Nanobody replacements against a CHAD domain-containing protein

The target is a CHAD domain-containing protein from the Pseudomonas syringae group.

Target sequence: MQQRQGMLRGLRKTIEKRMDKQWSKLRVAIAEPGHDRHDLRLLIKRVRYAAEAYPELSHQPKNMQARLKAAQGELGDWHDHLQWLAQAAEQPDLAPCIAGWQIGIVRAERKAEASLKRLAKACF

Starting nanobody, numbered sequentially rather than by an antibody scheme: EVQLVESGGGLVQAGGSLRLSCAASGSIVLFTRMGWYRQAPGKQRVVVASIWRSGITGYSNSVKGRFTISRDNAKNTVYLQMNSLKPEDTAVYYCWLYDFPKSNYWGQGTQVTVSS

Predicted starting complex, target first:
Amino acid sequence: MQQRQGMLRGLRKTIEKRMDKQWSKLRVAIAEPGHDRHDLRLLIKRVRYAAEAYPELSHQPKNMQARLKAAQGELGDWHDHLQWLAQAAEQPDLAPCIAGWQIGIVRAERKAEASLKRLAKACF
Amino acid sequence: EVQLVESGGGLVQAGGSLRLSCAASGSIVLFTRMGWYRQAPGKQRVVVASIWRSGITGYSNSVKGRFTISRDNAKNTVYLQMNSLKPEDTAVYYCWLYDFPKSNYWGQGTQVTVSS
Repeated sequence: MQQRQGMLRGLRKTIEKRMDKQWSKLRVAIAEPGHDRHDLRLLIKRVRYAAEAYPELSHQPKNMQARLKAAQGELGDWHDHLQWLAQAAEQPDLAPCIAGWQIGIVRAERKAEASLKRLAKACF
Repeated sequence: EVQLVESGGGLVQAGGSLRLSCAASGSIVLFTRMGWYRQAPGKQRVVVASIWRSGITGYSNSVKGRFTISRDNAKNTVYLQMNSLKPEDTAVYYCWLYDFPKSNYWGQGTQVTVSS
């Protein structure tokens, strides 16, 4: 009985350490000017998943989860525009879409940056 | 295939300025991000500055307020204006370009030497 409680406490501390490490990685990645934003989207997803799986171990404000979700969505939209423009470079029948998608990718970049600034300002 | 041609490196006294240029040519599918990395002797290559297609910039803390990155999308060219140079800025500066789907391209590098 007592050994089982000690093992559960040890597991909890291990999970908390991993979550803290992921948050630290996220903070550094947001601030790094050259960080791959595809990898950043995946890191945000991992941070969200951990917090959703262990909500009692996360003391993050609820607006932090919304900021993570928004940033992931905006980076996803940016990534989608890259894929559409890459397809249009190889398929001439998509040429009429290029002007709109070029406007869209600029907007997506600005929205993603704004979301990342709000996320960083929440003071992990 | 993408080629990056850097220019503007050299020797300068501390407090001086240099302007780096990097022109990209070849089969560029999507012109998204460009930037500059640097590698000091015996150290790892680290980011200096980056710039998005939209013009949004990012800087390492060591160069904020001293360096300015800009780009000319029509010429596929990125610039780095380096002011108030310090001996610690001495490095090989590499032009960097990200072209979708997952291609990172590097220039051959240009030496910047800042003497005290």

All structures and binding effects here are computer predictions, not laboratory measurements.

1. What happens when the binder's CDR2 receives S50H/I56D/Y59I? Predicted affinity decreases sharply, and the starting design remains the incumbent. Originally, S50 hydrogen-bonds to the backbone of target P33, Y59 grazes that proline, and I56 rests against target R110 and E113. The variant cannot be placed reliably. Histidine may crowd the P33 loop, or aspartate may repel E113, but the causes cannot be separated.

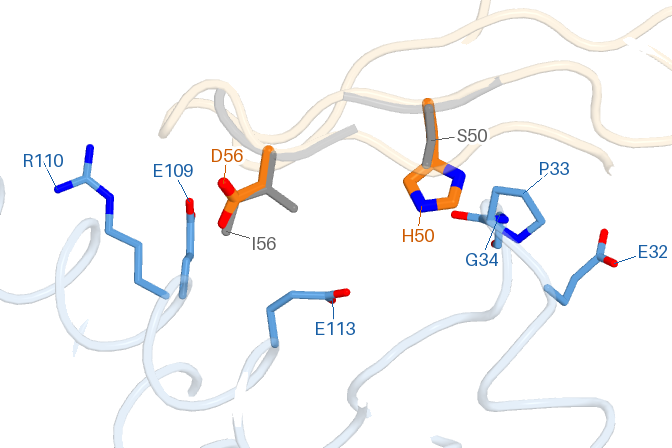
I56D and S50H near target P33, R110 and E113, overlaid on the earlier pose, with old side chains gray, new ones orange and target residues blue. Each close-up shows one of several predicted models, with close polar atoms joined by dashes; the text counts only contacts that most of the models share.

2. How does W52G/R53V/G58K, also in CDR2, fare? It is superior by the score and becomes the incumbent. Glycine gives up the tryptophan's contacts with target R37 and W78 and only brushes E109. V53, replacing a marginally engaged arginine, meets target V106 and hydrogen-bonds through its backbone to E109. K58 reaches target P33 and forms a salt bridge with E113, despite the positive R37 nearby. These gains plausibly outweigh the lost ring, though no replacement is tested alone.

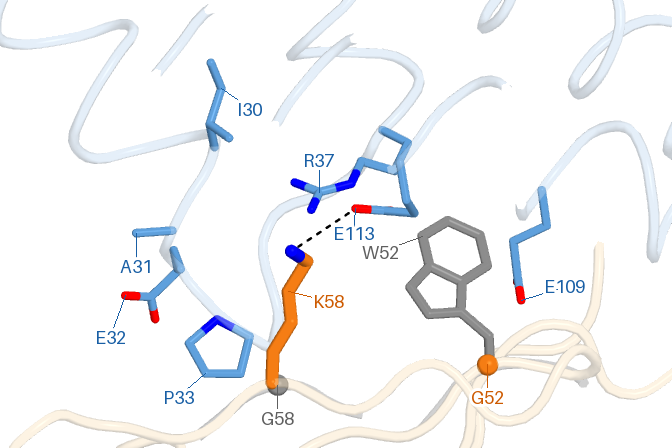
G58K and W52G with target P33, R37, E109 and E113.

3. What does R33Q do by itself in CDR1? Predicted affinity increases, and the replacement is kept. The arginine hydrogen-bonded to the backbone of target P33 but held its positive charge close to target R37. Glutamine only skims target G34, H35 and R37, while binder S50 moves its hydrogen bond from P33 to G34 and binder W96 meets G34. Relief of charge repulsion is the likely benefit.

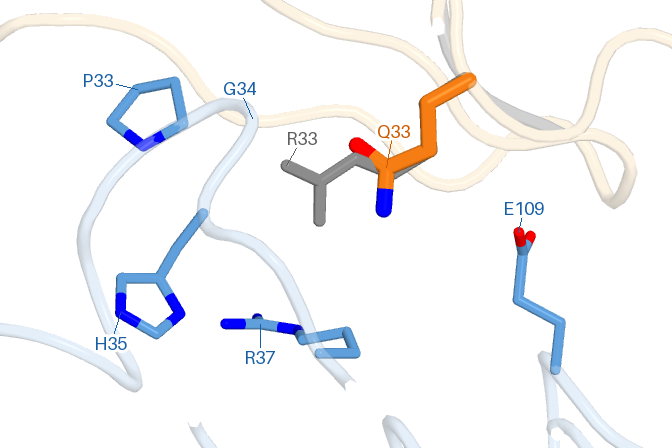
R33Q beside target P33, G34, H35 and R37.

4. What comes of Y98R/D99L in CDR3? The pair is superior by the score and joins the incumbent. Neither original residue held a lasting contact with the target. R98 now hydrogen-bonds to the backbone of target G34 and H35 and lies against D36, while L99 stays unengaged. Arginine's long reach and hydrogen-bond donors suit exposed backbone carbonyls beside an acid, making it the likelier contributor.

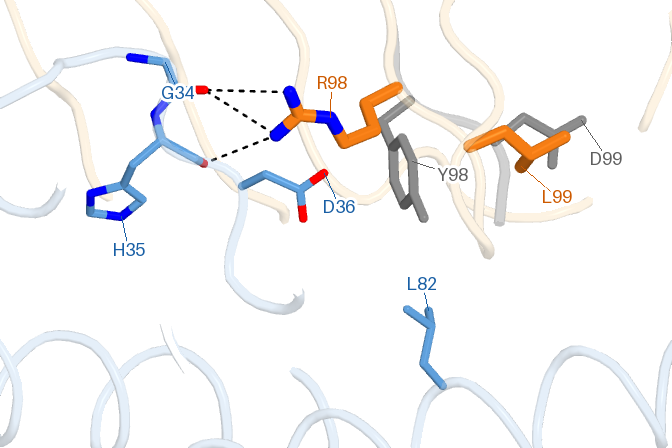
Y98R and D99L with target G34, H35, D36 and L82.

5. Where does G52W/G55F/I56S take CDR2? Predicted affinity decreases steeply, so the incumbent stands. The restored tryptophan meets target R37 and E109, but F55 finds no stable partner. S56 trades isoleucine's packing against target R110 and E113 for a hydrogen bond to E113, and binder S54 loses touch with target V106 and R110. Replacing two glycines with rings may distort the loop.

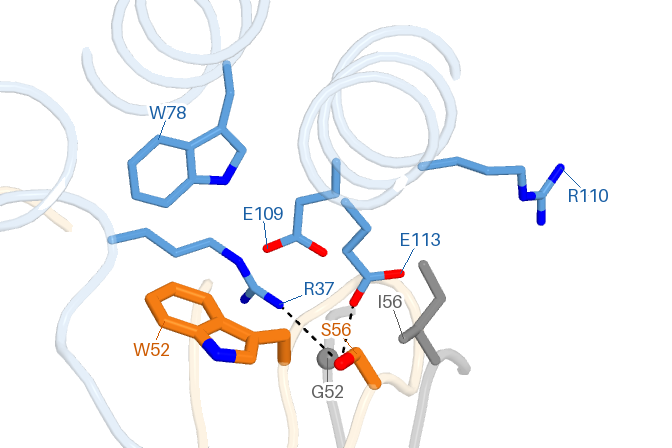
G52W and I56S with target R37, E109, R110 and E113.

6. And G52V/Y59W/R98N, spanning CDR2 and CDR3? This variant is far inferior by the score and is dropped. V52 makes fuller contact with target E109 than glycine did, and W59 grazes target P33 as tyrosine did. The shorter N98 loses arginine's hold on target G34, H35 and D36. That is the clearest loss, although the other replacements may share responsibility.

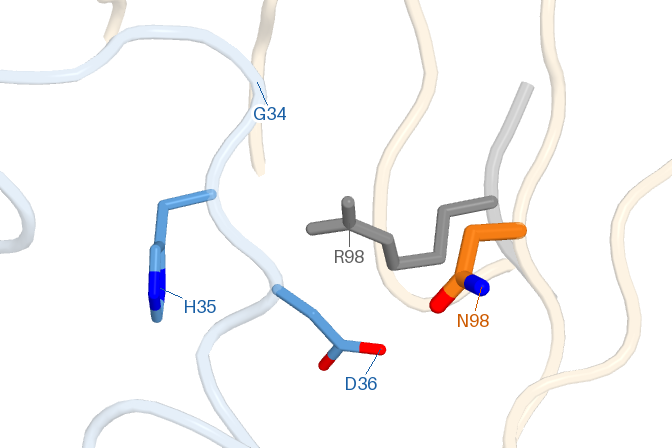
R98N beside target G34, H35 and D36.

7. What follows from G52Y/S54T/K58R in CDR2? Predicted affinity decreases, leaving the incumbent in place. Y52 adds contact with target R37 and E109. T54 keeps serine's hydrogen bonds to E109, but both it and binder I56 lose target R110. R58 preserves the salt bridge to target E113, yet leaves H35 and sits near the like-charged R37. The added bulk may loosen the loop's fit along the helix.

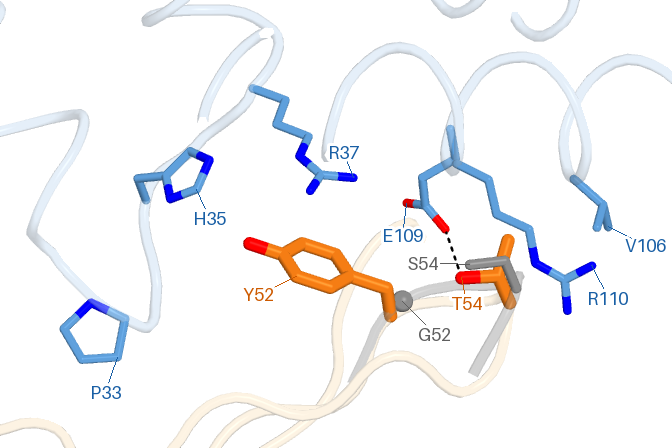
S54T and G52Y with target R37, V106, E109 and R110.

8. How does the binder respond to S54N/Y59T/F100I? It is much inferior by the score, and nothing carries forward. In the incumbent, CDR2's S54 nestles among target V106, E109 and R110, Y59 skims P33, and CDR3's F100 covers L82, Q83 and A86. The variant has no dependable binding position, so its contacts cannot explain the result. Two well-engaged side chains change at once, and either could matter.

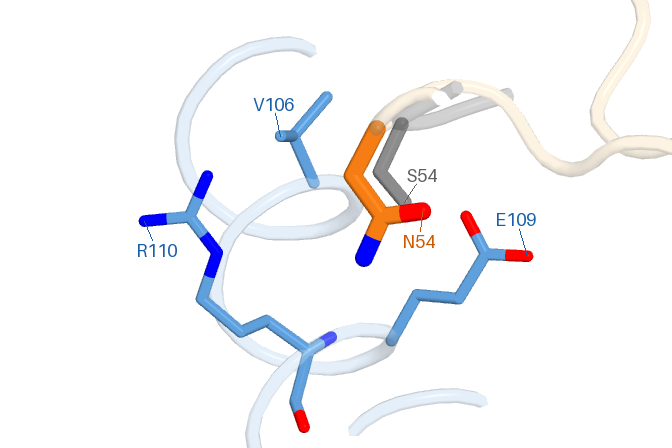
S54N with target V106, E109 and R110.

9. What about S50H/S54R/F100Y, across the same two loops? Predicted affinity decreases greatly, and the incumbent is retained. Binder S50 had bonded to the backbone of target P33, S54 to E109, and F100 had faced the patch around L82. Again no reliable arrangement emerges. Arginine might seem a partner for E109, but both serine sites may lack room for larger side chains.

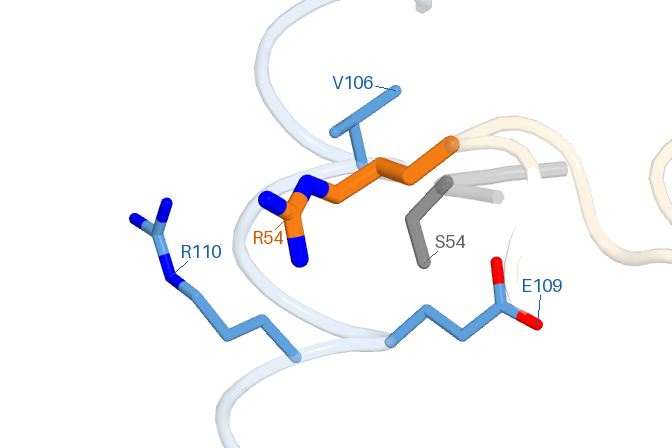
S54R with target V106, E109 and R110.

10. What is the effect of S54V/I56L/K58V in CDR2? The variant is far inferior by the score and is set aside. Its placement is uncertain, so only the chemistry offers clues. V54 lacks the hydroxyl that bonded to target E109, V58 lacks the charge that paired with E113, and L56 reshapes the side chain that lay against R110. Losing both polar links is a plausible cause.

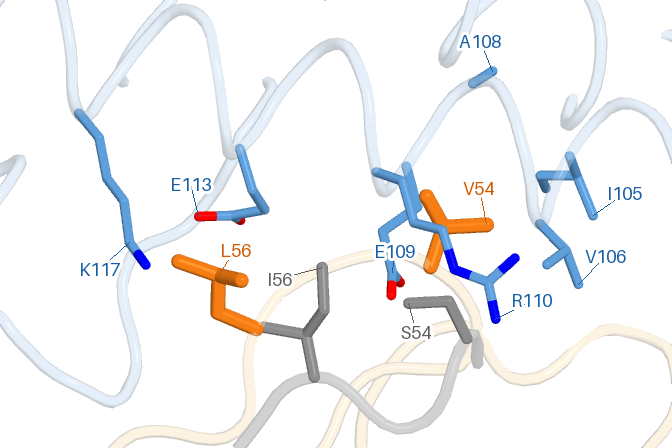
S54V and I56L near target V106, E109, R110 and E113, superimposed on the earlier pose.

11. What does Q33E alone do in CDR1? Predicted affinity is essentially unchanged, and the incumbent keeps glutamine. Q33, which by now hydrogen-bonds to the backbone of target H35, gives way to a glutamate that bonds to and rests against G34. Binder L30 also gains target L85 and A86. Apparently, avoiding positive charge near target R37 matters more than supplying negative charge.

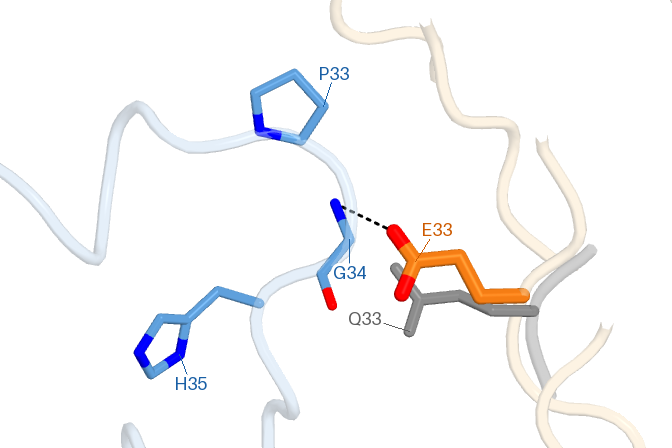
Q33E beside target P33, G34 and H35.

12. And S54D alone in CDR2? Predicted affinity decreases drastically, so serine stays. Serine fitted against target V106, E109 and R110 and bonded to E109 through both side chain and backbone, whereas the aspartate variant has no trustworthy placement. Here the loss belongs to position 54 itself. The site seems to favor a small, neutral hydrogen-bond donor, and aspartate instead presents an acid to an acid.

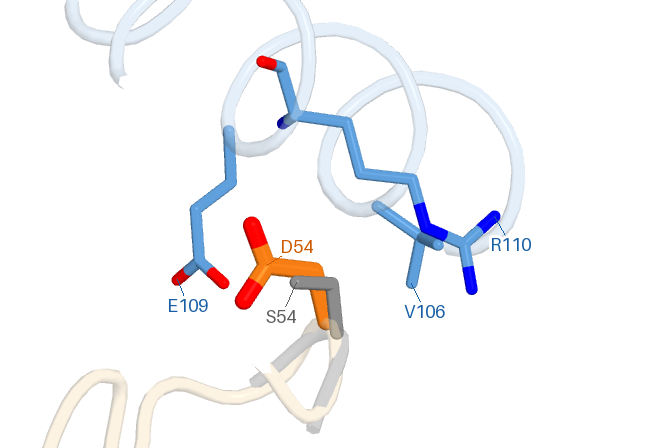
S54D near target V106, E109 and R110, laid over the earlier pose.

13. How does V29L/F31I/K102S, in CDR1 and CDR3, compare? It is superior by the score and becomes the incumbent. V29 only brushed target A89, but the longer leucine reaches L85, A89 and I98, and binder L30 gains L85 and A86. Position 31 remains unengaged. S102 exchanges lysine's salt bridge with target D39 for hydrogen bonds to D36 and H38. Better coverage of the nonpolar patch probably helps, though the serine may too.

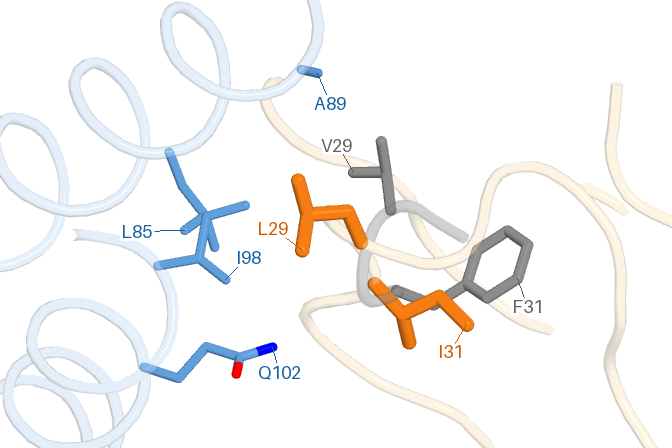
V29L and F31I with target L85, A89, I98 and Q102.

14. What results from Q33K/V53T/G55R in CDR1 and CDR2? Predicted affinity decreases sharply, and the incumbent holds. K33 bonds to the backbone of target P33 rather than H35 and returns positive charge to the vicinity of R37. T53 keeps valine's backbone bond to target E109 but loses V106, and R55 finds no lasting partner. Binder R98 also loses its bond to H35. Renewed repulsion would agree with trial 3, but is not isolated here.

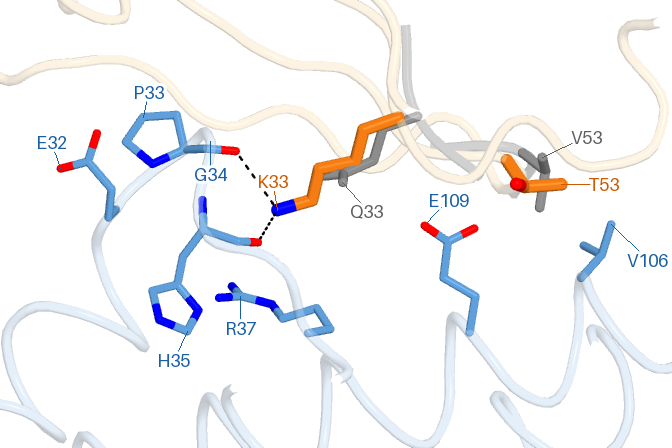
Q33K and V53T with target P33, H35, R37, V106 and E109.

15. Where does L29F/L30V/P101T, in CDR1 and CDR3, leave the design? It is inferior by the score and is not adopted. F29 touches the same target residues as leucine, while the shorter V30 keeps L85 but loses A86. T101 abandons proline's contact with target H38, and binder F100 shifts from H79 and L82 toward A86. Proline's rigidity may have helped position CDR3.

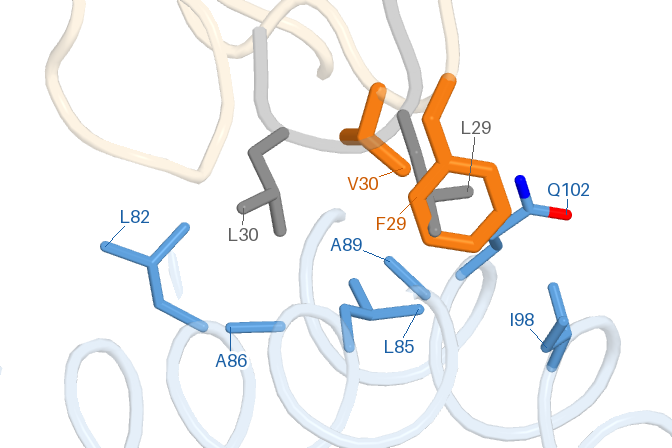
L29F and L30V with target L82, L85, A86, A89 and I98.

16. What does L29P/S54P/I56V do to CDR1 and CDR2? Predicted affinity decreases substantially, and the incumbent stays. P29 leaves the target's L85, A89 and I98 patch. P54, with neither a hydroxyl nor a backbone NH, loses serine's hydrogen bonds to target E109 and R110. Binder G55 and V56 form backbone bonds to E109, but these apparently cannot compensate.

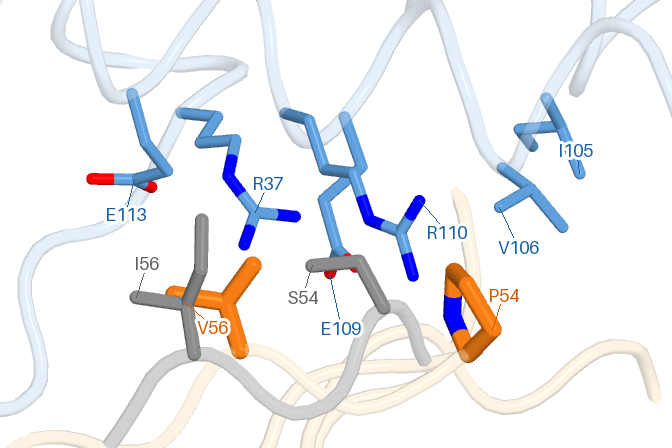
S54P and I56V with target V106, E109, R110 and E113.

The best design overall comes from trial 13 and combines V29L/F31I/R33Q/W52G/R53V/G58K/Y98R/D99L/K102S. It is far superior to the start by the score, with a confidently predicted interface.

Final sequence: EVQLVESGGGLVQAGGSLRLSCAASGSILLITQMGWYRQAPGKQRVVVASIGVSGITKYSNSVKGRFTISRDNAKNTVYLQMNSLKPEDTAVYYCWLRLFPSSNYWGQGTQVTVSS

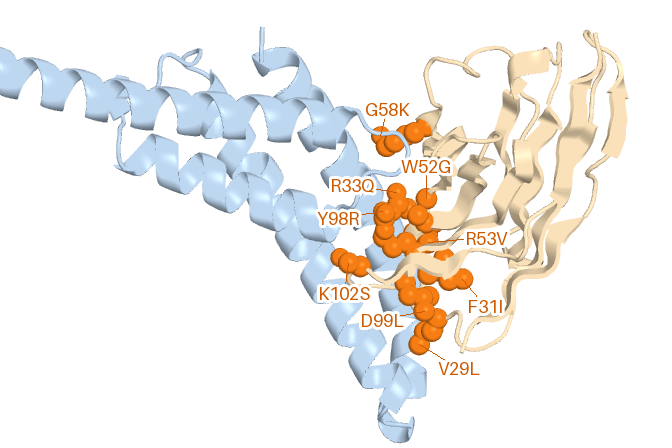
The whole final complex, with the target pale blue, the binder pale orange and side chains that differ from the start as orange spheres.

What does this target want from a binder? Along the target helix from V106 to E113, the predictions favor a compact CDR2: small, neutral S54 bonding to E109, nonpolar V53 and I56 on either side, and K58 pairing with E113. Glycines at 52 and 55 accompany the best results, though neither is tested alone.

At the target's P33 to H38 stretch, they favor hydrogen bonding from binder S50, Q33, R98 and S102, with R98 also forming a salt bridge to D36 and P101 resting against H38. Over the target surface from W78 to A89, together with I98, they favor the binder's leucines at 29 and 30, T32 and aromatic F100.

The predictions argue most directly against arginine at binder position 33 and aspartate at 54. Evidence from combined replacements also discourages lysine at 33, any other tested residue at 54, extra bulk at 50, 52 or 55, and giving up R98.